Interviewer: What surface of the target does the binder cover?

Designer: A mostly helical face of acylphosphatase from Trypanosoma, where aromatic side chains lie among charged ones. The binder is a nanobody. Every structure and change in binding described here is predicted, not measured.

Interviewer: The target sequence is: MSQQGSEETRTSSSALQKKSNMIVRCHAFVRGRVQGVFYRKYAHKTAEELGLRGWVQNLPDGRVEWVAEGTRENIDSFVKWCHGGSPKARVEGVDVTTVAEGIKYSFERFEIRR

The starting nanobody is: QVQLVESGGGSVQAGGSLRLSCAASGSISSINAMGWYRQAPGKQRELVAAILSNGIAFYADFVKGRFTISRDNAKNTVYLQMNSLKPEDTAVYYCKAQDVIPGPSISFEDYWGQGTQVTVSS

Backbone model:
Amino acid sequence: MSQQGSEETRTSSSALQKKSNMIVRCHAFVRGRVQGVFYRKYAHKTAEELGLRGWVQNLPDGRVEWVAEGTRENIDSFVKWCHGGSPKARVEGVDVTTVAEGIKYSFERFEIRR
Amino acid sequence: QVQLVESGGGSVQAGGSLRLSCAASGSISSINAMGWYRQAPGKQRELVAAILSNGIAFYADFVKGRFTISRDNAKNTVYLQMNSLKPEDTAVYYCKAQDVIPGPSISFEDYWGQGTQVTVSS
């Protein structure tokens, strides 16, 4: 039985670059005055600028729900944007419910769902 | 029609600094995002940094804290402070502004400057 695998778990430059290029999927809900203020339109444009794929939709309870896939850095930037939202939005919080790492893209683009 | 004028480019040795400016003028409705993209010969244009009207900024991975984007909303002007410049930063830097056209369903119109050359020699 080989126990030398501990050196194989060591982080290298290749592993660090692979981790930064890893695709994650994030699922979140946005609370606040976030409907009727073009939140989804601005989210769509921002996600496109960040190369994200997924969707955003209004929920009947007044929240906005989204799923986004992309690099961890671009997902983090999108979450940061979500806290500010569109100009007339008043975001009270962004609730990230799941983050799946090391996934393959499930979507071809970022879309507004109705 | 919106016009974007970049300035502040030039030549610098590796490790040096440059500050880019870009002013938007013309028939501006409302500017949401302003930012900088770059294009080296034979490569595709890539995002460097962008900043929203509310001050939230985004940076490409290769920036690694070396650049800082800022804006003056009153002047419709965006700045890029570039420190610790590397030869790999050599490119034409383009300003982009995102004009928001109000209506029943808003739309976005993107405008680009003509670009300013940044050259970093080793």
């Amino acid at each position: 039985m080989s126990q030398q695998g501990s050196e194989e778990t060591r982080t290298s430059s290749s592993a660090l670059q692979k981790k930064s290029n890893m695709i994650v999927r994030c699922h979140a809900f946005v609370r606040g005055r976030v409907q009727g203020v073009f939140y989804r339109k601005y989210a769509h444009k921002t996600a496109e600028e960040l190369g994200l794929r997924g969707w955003v939709q209004n929920l009947p309870d007044g929240r906005v729900e989204w799923v986004a896939e992309g690099t961890r850095e671009n997902i983090d930037s999108f979450v940061k944007w979500c806290h500010g939202g569109s100009p007339k939005a008043r975001v009270e919080g962004v609730d990230v419910t799941t983050v799946a790492e090391g996934i393959k893209y499930s979507f071809e683009r970022f879309e507004i769902r109705r | 029609q919106v016009q974007l004028v970049e300035s502040g480019g030039g030549s610098v040795q590796a490790g040096g600094s440059l500050r880019l400016s870009c002013a938007a003028s013309g028939s501006i409705s409302s500017i949401n995002a302003m930012g900088w993209y770059r294009q080296a010969p034979g490569k595709q244009r890539e995002l460097v940094a962008a900043i929203l009207s509310n001050g939230i900024a985004f940076y490409a991975d290769f920036v690694k804290g070396r650049f800082t984007i800022s804006r003056d909303n009153a002047k419709n002007t965006v700045y890029l402070q570039m420190n610790s410049l590397k030869p790999e930063d050599t490119a034409v830097y383009y300003c982009k502004a995102q004009d928001v056209i109000p209506g029943p369903s808003i739309s976005f119109e993107d405008y680009w400057g003509q670009g300013t050359q940044v050259t970093v020699s080793s």

How do they meet?

Designer: I number each chain sequentially, without an antibody scheme. The binder's CDR3 loop covers target Phe38, Lys41, Tyr42 and Lys45, CDR1 touches Tyr42, and CDR2 rests against target Ser77, Lys80 and Trp81. Binder Tyr37 and Lys96 engage target Glu49.

Interviewer: With that as the working design, what do F108L and D110Y in CDR3 do?

Designer: They make it far less likely to bind, by the model. Binder Phe108 lies against target Lys41, Tyr42 and Lys45, while binder Asp110 forms a salt bridge with that Lys45, despite the target's negative Glu49 nearby. The new design has no reliable pose, perhaps from losing the ring, the charge or both.

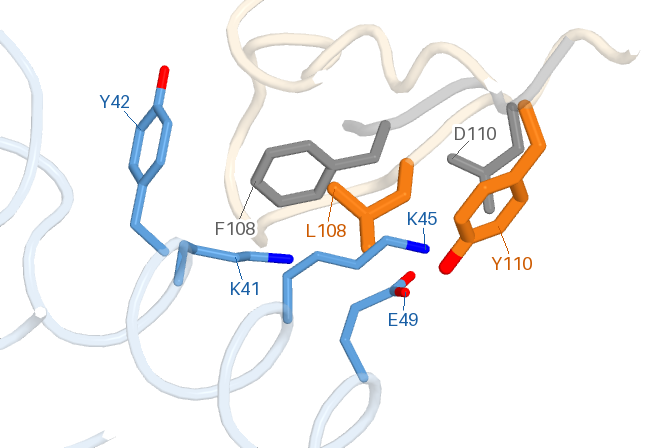
F108L and D110Y on the earlier pose by target Lys41, Tyr42, Lys45 and Glu49, with old side chains gray, new ones orange and target residues blue. These views use one predicted model apiece and draw its polar contacts as dashes; a bond that most other predictions lack is treated as absent in the text.

Interviewer: What about N32Y in CDR1?

Designer: The model finds it about as likely to bind, so it is not kept. Tyrosine touches target Tyr42 as asparagine does, reaches Pro87 and hydrogen-bonds to Trp81. Binder Phe108 loses contact with target Lys41, which may offset the gain.

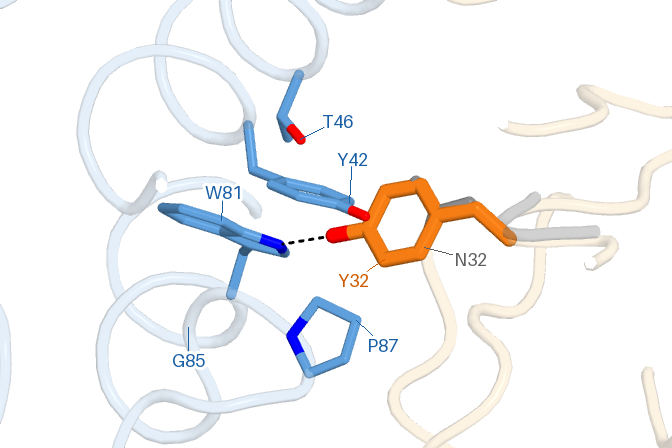
N32Y among target Tyr42, Thr46, Trp81 and Pro87.

Interviewer: And F58Q in CDR2 with F108M?

Designer: Binding is predicted to be much less likely. Binder Phe58 rests on target Ser77 and Trp81, so these swaps remove an aromatic contact from each of two loops. With flexible side chains there, no dependable pose emerges, though neither swap can be singled out.

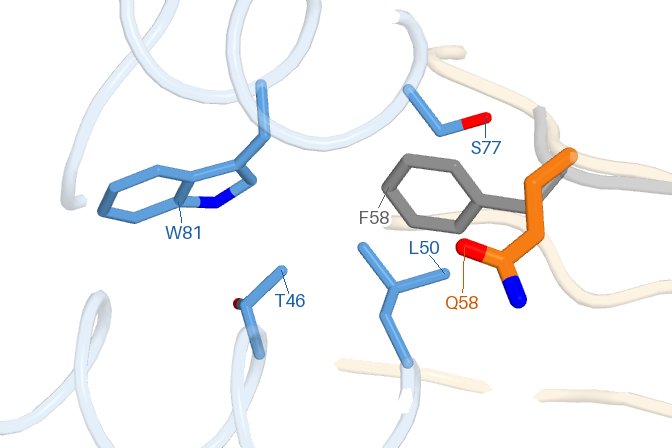
F58Q on the earlier pose, near target Leu50, Ser77 and Trp81.

Interviewer: How does A57T in CDR2 fare?

Designer: It is about equally likely to bind, by the model, and is set aside. Alanine only grazes target Lys80, whereas threonine makes a backbone hydrogen bond to it in a shifted pose. Such a bond need not involve the new side chain.

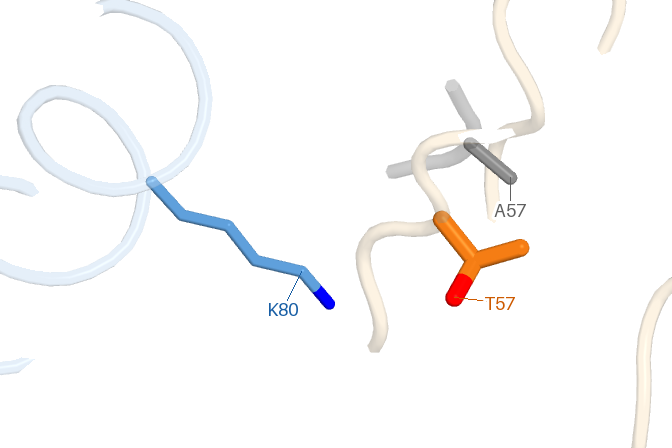
A57T beside target Lys80.

Interviewer: Suppose N32Y comes with F58K?

Designer: That is more likely to bind, by the model, and becomes the working design. The pose shifts. Where Asn32 touches only target Tyr42, binder Tyr32 also lies against target Lys45 and hydrogen-bonds to Thr46 and Trp81. Binder position 58 leaves target Ser77 and Trp81 for Leu50.

Binder Ile56 replaces Leu52 against target Trp81, and binder Asp61 moves away from target Glu73, possibly easing repulsion. Since N32Y alone changes little, Lys58 may help directly or by letting the tyrosine settle differently.

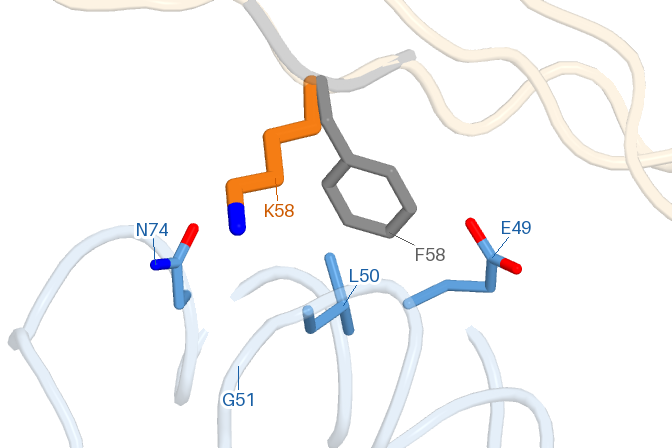
F58K, with the old binder laid onto the new pose, near target Glu49, Leu50 and Asn74.

Interviewer: What does I106F in CDR3 do?

Designer: By the model, binding becomes far less likely. Binder Ile106 nestles against target Phe38, Lys41 and Tyr42, with a backbone hydrogen bond to Lys41. The phenylalanine design cannot be placed reliably, suggesting that a broad ring fits poorly where a compact, branched side chain sits.

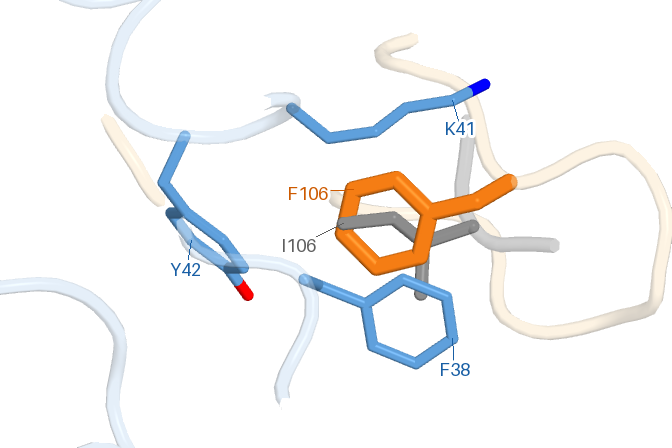
I106F on the earlier pose, by target Phe38, Lys41 and Tyr42.

Interviewer: And I106F together with K58V?

Designer: This too is much less likely to bind in the prediction, and its pose is uncertain. Valine shortens the binder side chain that reaches target Leu50 and removes its charge. I106F does comparable harm alone, so we learn only that valine does not rescue it.

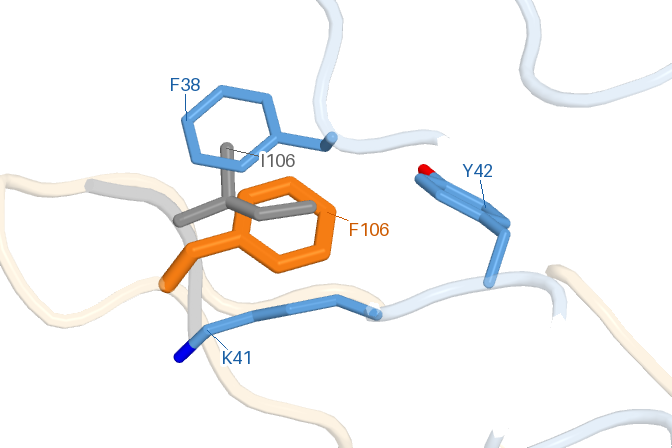
I106F with target Phe38, Lys41 and Tyr42.

Interviewer: What happens with I56P and F108H?

Designer: The modelled likelihood of binding drops sharply. Binder Ile56 covers target Lys80 and Trp81, and binder Phe108 covers target Tyr42 and Lys45. Proline constrains the backbone and histidine is more polar than phenylalanine, so either could explain why no clear pose remains.

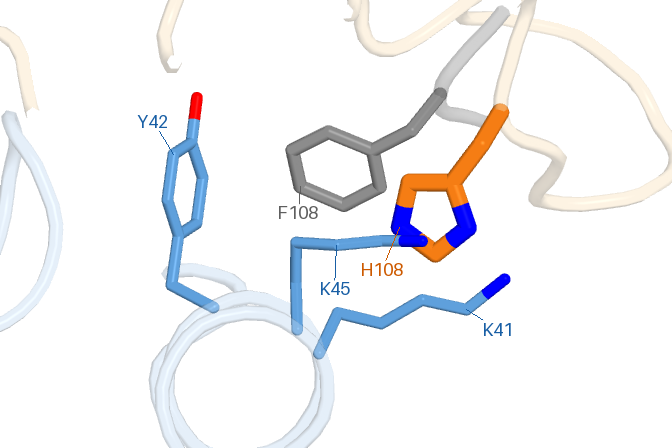
F108H on the earlier pose, by target Lys41, Tyr42 and Lys45.

Interviewer: How about Y32F with F108H?

Designer: Far less likely to bind, the model says, with no settled pose. Phenylalanine lacks the hydroxyl that lets binder Tyr32 hydrogen-bond to target Thr46 and Trp81. But the ring against target Tyr42 and Lys45 changes too, so the hydroxyl's value is not isolated.

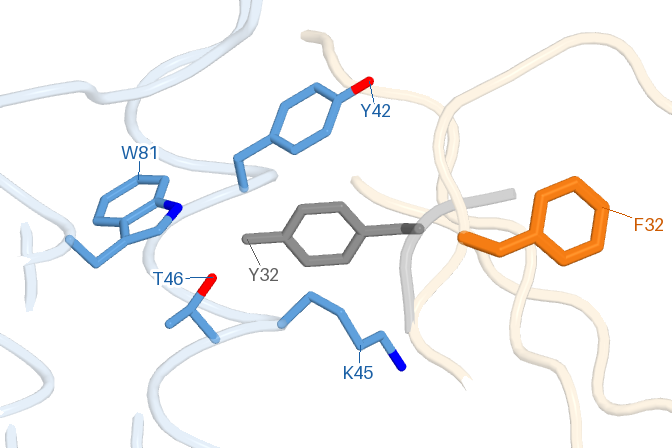
Y32F on the earlier pose, among target Tyr42, Lys45, Thr46 and Trp81.

Interviewer: What of L52R in CDR2 and V100L in CDR3?

Designer: The pair is computed to be much less likely to bind. Binder Leu52 just brushes target Thr46, Glu49 and Trp81, as binder Val100 does target Tyr42. Both replacements are larger, and arginine adds charge. Light contact may not mean spare room, though there is no trustworthy pose to check.

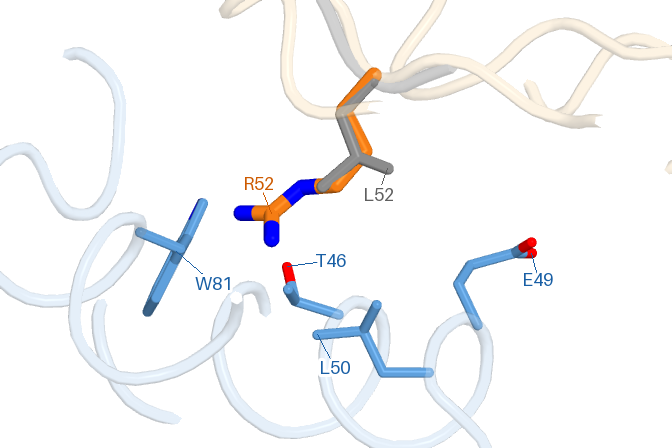
L52R on the earlier pose, near target Thr46, Glu49 and Trp81.

Interviewer: And A33E in CDR1?

Designer: That swap leaves the design far less likely to bind, by the model. Binder Ala33 sits against target Glu49. Glutamate would bring bulk and a negative charge up to another negative charge, a plausible reason that no firm pose appears.

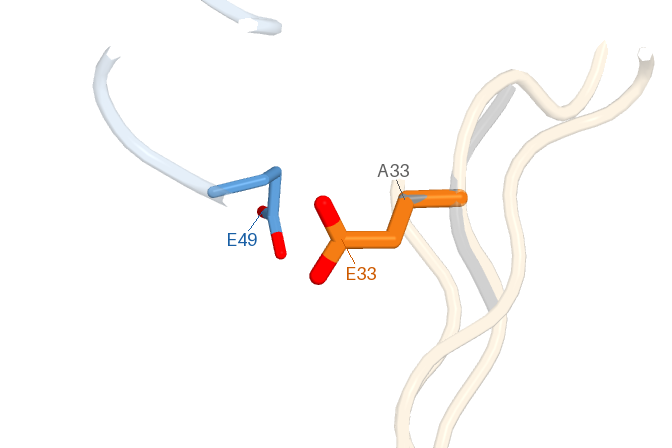
A33E on the earlier pose, beside target Glu49.

Interviewer: What does F108Y do alone?

Designer: It makes predicted binding much less likely. Only a hydroxyl is added to the ring lying on target Tyr42 and Lys45, yet the pose becomes uncertain. The site may lack room for it, or a partner to compensate for burying it.

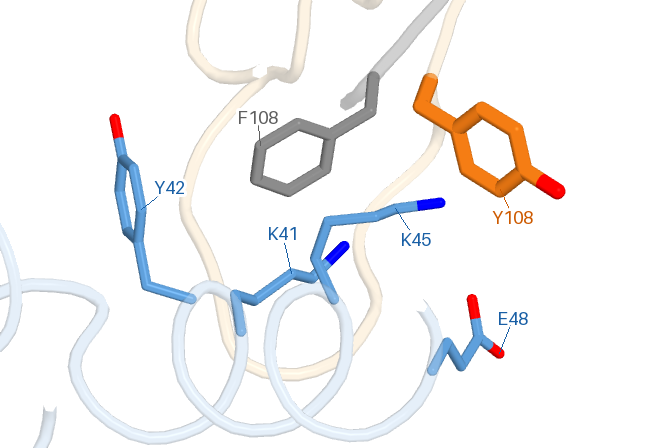
F108Y on the earlier pose, by target Lys41, Tyr42, Lys45 and Glu48.

Interviewer: And N54G in CDR2?

Designer: The model rates it more likely to bind, and it joins the working design. Asparagine only skims target Trp81, and glycine makes no lasting contact. Elsewhere, binder Lys58 gains a salt bridge to target Glu49 and a hydrogen bond to its backbone, while binder Tyr32 trades its bond to target Trp81 for one to the Thr46 backbone. Binder Gln98 and Ser105 lose hydrogen bonds to target Glu49 and Lys41, respectively. Glycine's flexibility may help the loop settle, but these mixed contacts do not clearly explain the gain.

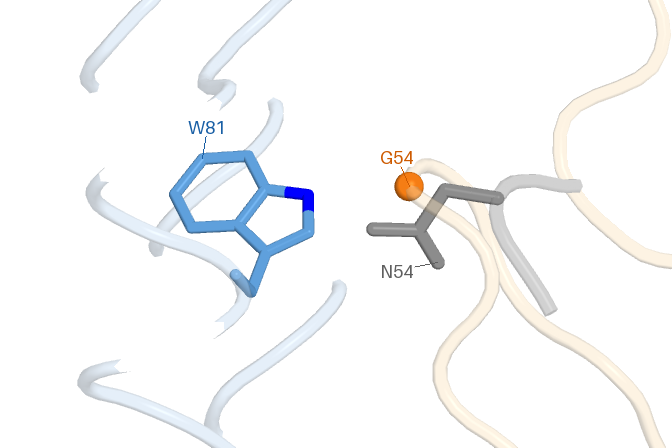
N54G near target Trp81.

Interviewer: What about Q98N and S105N in CDR3?

Designer: Binding is more likely, by the model, so both carry forward. Binder Gln98 hardly meets target Lys45 and Glu49, whereas the shorter Asn98 rests on the lysine and hydrogen-bonds to the glutamate. Binder position 105 still only grazes target Phe38 and Lys41.

Binder Ala33 and Leu52 close onto target Glu49 and Thr46, respectively. Binder Tyr32 switches back from the target's Thr46 backbone to Trp81, and binder Lys58 releases target Glu49. The contacts point toward Asn98, but neither swap appears alone.

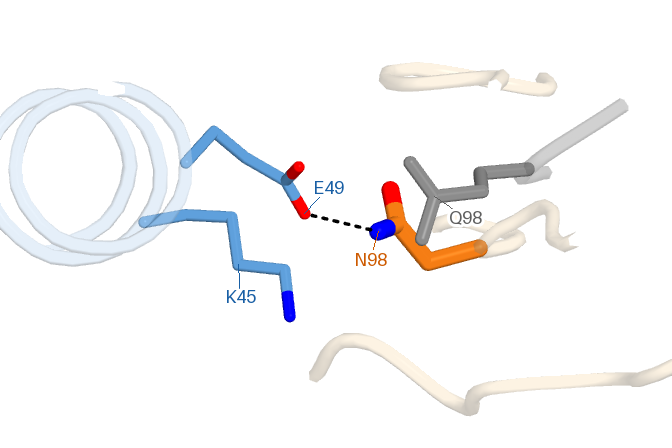
Q98N beside target Lys45 and Glu49.

Interviewer: How do Y32N and N105S fare?

Designer: The design is predicted to be far less likely to bind. Binder Asn32 keeps only target Tyr42, giving up Lys45, Thr46 and Trp81. Binder Ala33 and Leu52 lose their packing, and binder Asp61 again nears target Glu73. New contacts, including hydrogen bonds from binder Ser105 to target Lys41 and binder Lys58 to target Asn74, apparently cannot compensate.

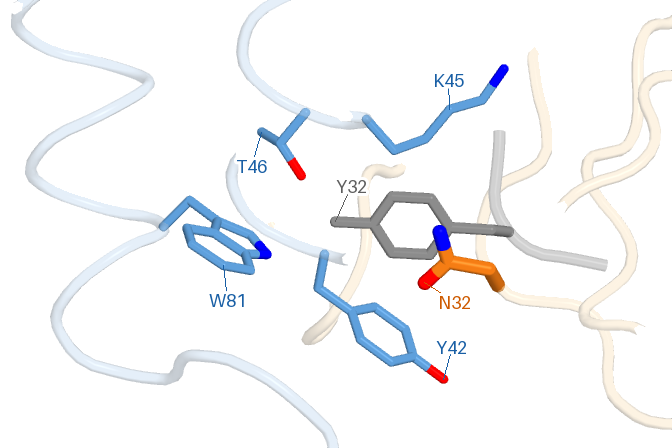
Y32N among target Tyr42, Lys45, Thr46 and Trp81.

Interviewer: And L52K with N98D?

Designer: Much less likely to bind, by the model, and without a reliable pose. Binder Leu52 now lies against target Thr46 and Glu49, where lysine may pack poorly despite its complementary charge. Aspartate replaces binder Asn98's hydrogen-bond donor with a charge that could repel that glutamate.

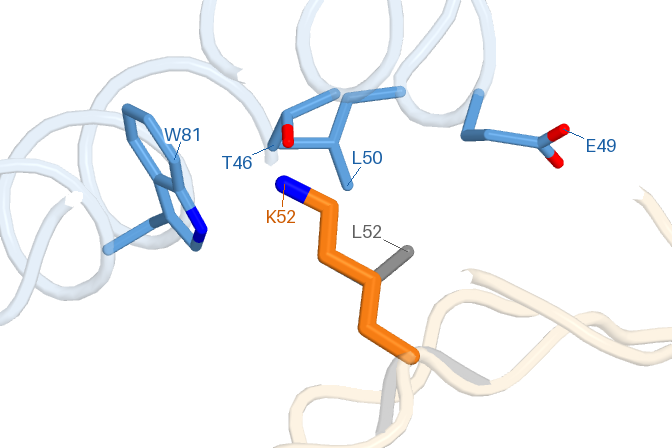
L52K on the earlier pose, near target Thr46, Glu49 and Trp81.

Interviewer: What comes of N98F and F108P?

Designer: The computed chance of binding falls steeply, and the placement is unclear. Phenylalanine cannot make binder Asn98's hydrogen bond to target Glu49, and proline offers no aromatic face to target Tyr42 and Lys45. Either loss could matter.

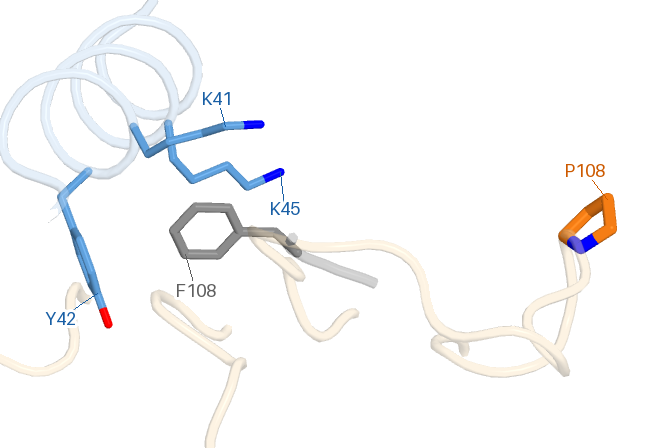
F108P on the earlier pose, by target Lys41, Tyr42 and Lys45.

Interviewer: What about G103I and D110N in CDR3?

Designer: The model finds binding far less likely and gives no convincing pose. Binder Gly103 scarcely reaches target Phe38, but isoleucine could distort the loop. Asparagine removes the charge behind binder Asp110's salt bridge to target Lys45.

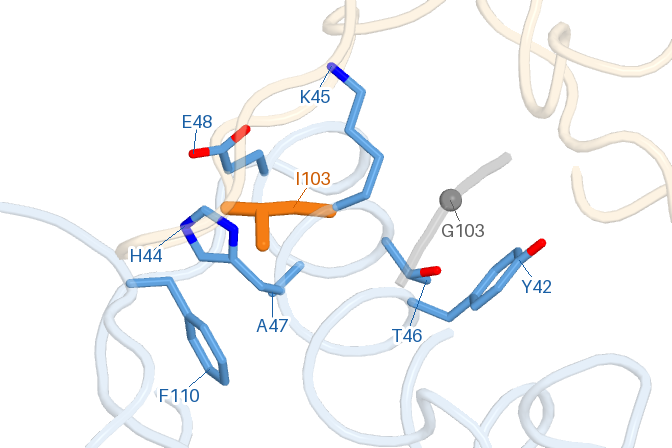
G103I on the earlier pose, with target Tyr42, His44, Lys45 and Glu48.

Interviewer: And L52H with N105W?

Designer: That design is much less likely to bind, by the model. Histidine may disturb the leucine's fit against target Thr46 and Glu49, while tryptophan adds bulk where asparagine just brushes target Phe38 and Lys41. With no secure pose, the cause stays open.

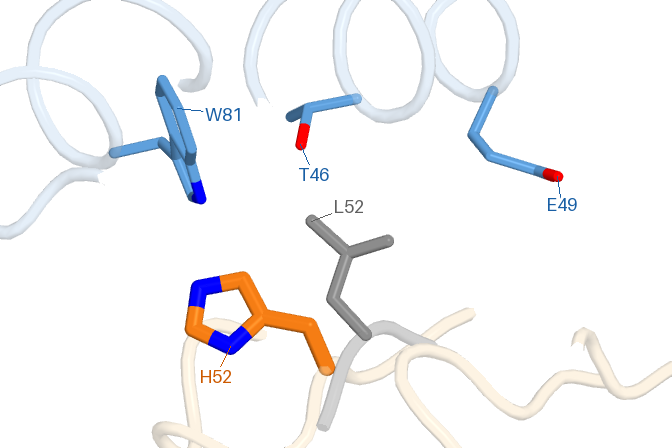
L52H near target Thr46, Glu49 and Trp81.

Interviewer: Which design comes out best overall?

Designer: The one carrying N32Y, N54G, F58K, Q98N and S105N. By the model, it is far more likely to bind than the start, and its interface is predicted with confidence.

Its sequence is: QVQLVESGGGSVQAGGSLRLSCAASGSISSIYAMGWYRQAPGKQRELVAAILSGGIAKYADFVKGRFTISRDNAKNTVYLQMNSLKPEDTAVYYCKANDVIPGPNISFEDYWGQGTQVTVSS

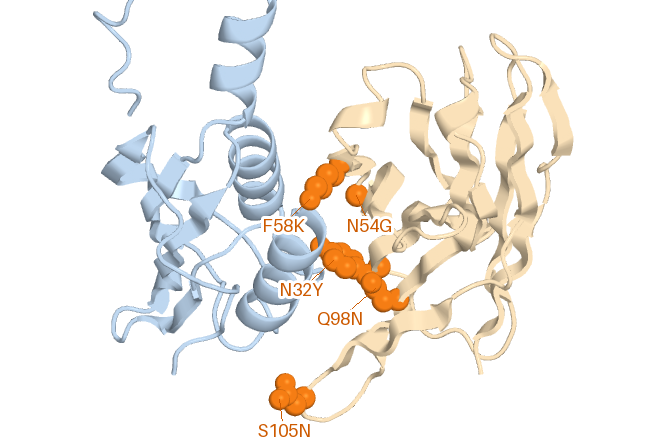
The whole final complex, with the target pale blue, the binder pale orange and side chains that differ from the start as orange spheres.

Interviewer: So what does this target want from a binder?

Designer: The predictions favor nonpolar packing over target Phe38, Lys41, Tyr42 and Lys45, supplied by the binder's branched Ile106 and aromatic Phe108, with binder Asp110 pairing with target Lys45. They favor tyrosine at binder position 32, combining ring packing with hydrogen bonds to target Thr46 and Trp81, alongside binder Lys58 reaching target Leu50 and Asn74.

Around target Glu49, they favor the binder's small Ala33, nonpolar Leu52 and neutral hydrogen-bond donor Asn98. Binder Ile56 gives hydrophobic cover to target Ser77, Lys80 and Trp81, with a flexible glycine nearby at binder position 54.

The clearest things to avoid in the binder come from single swaps: glutamate at 33, phenylalanine at 106 and tyrosine at 108. The predictions also disfavor the other replacements tried for Phe108, basic or polar residues at 52 and removing the charge at 110, though that evidence comes only from paired swaps.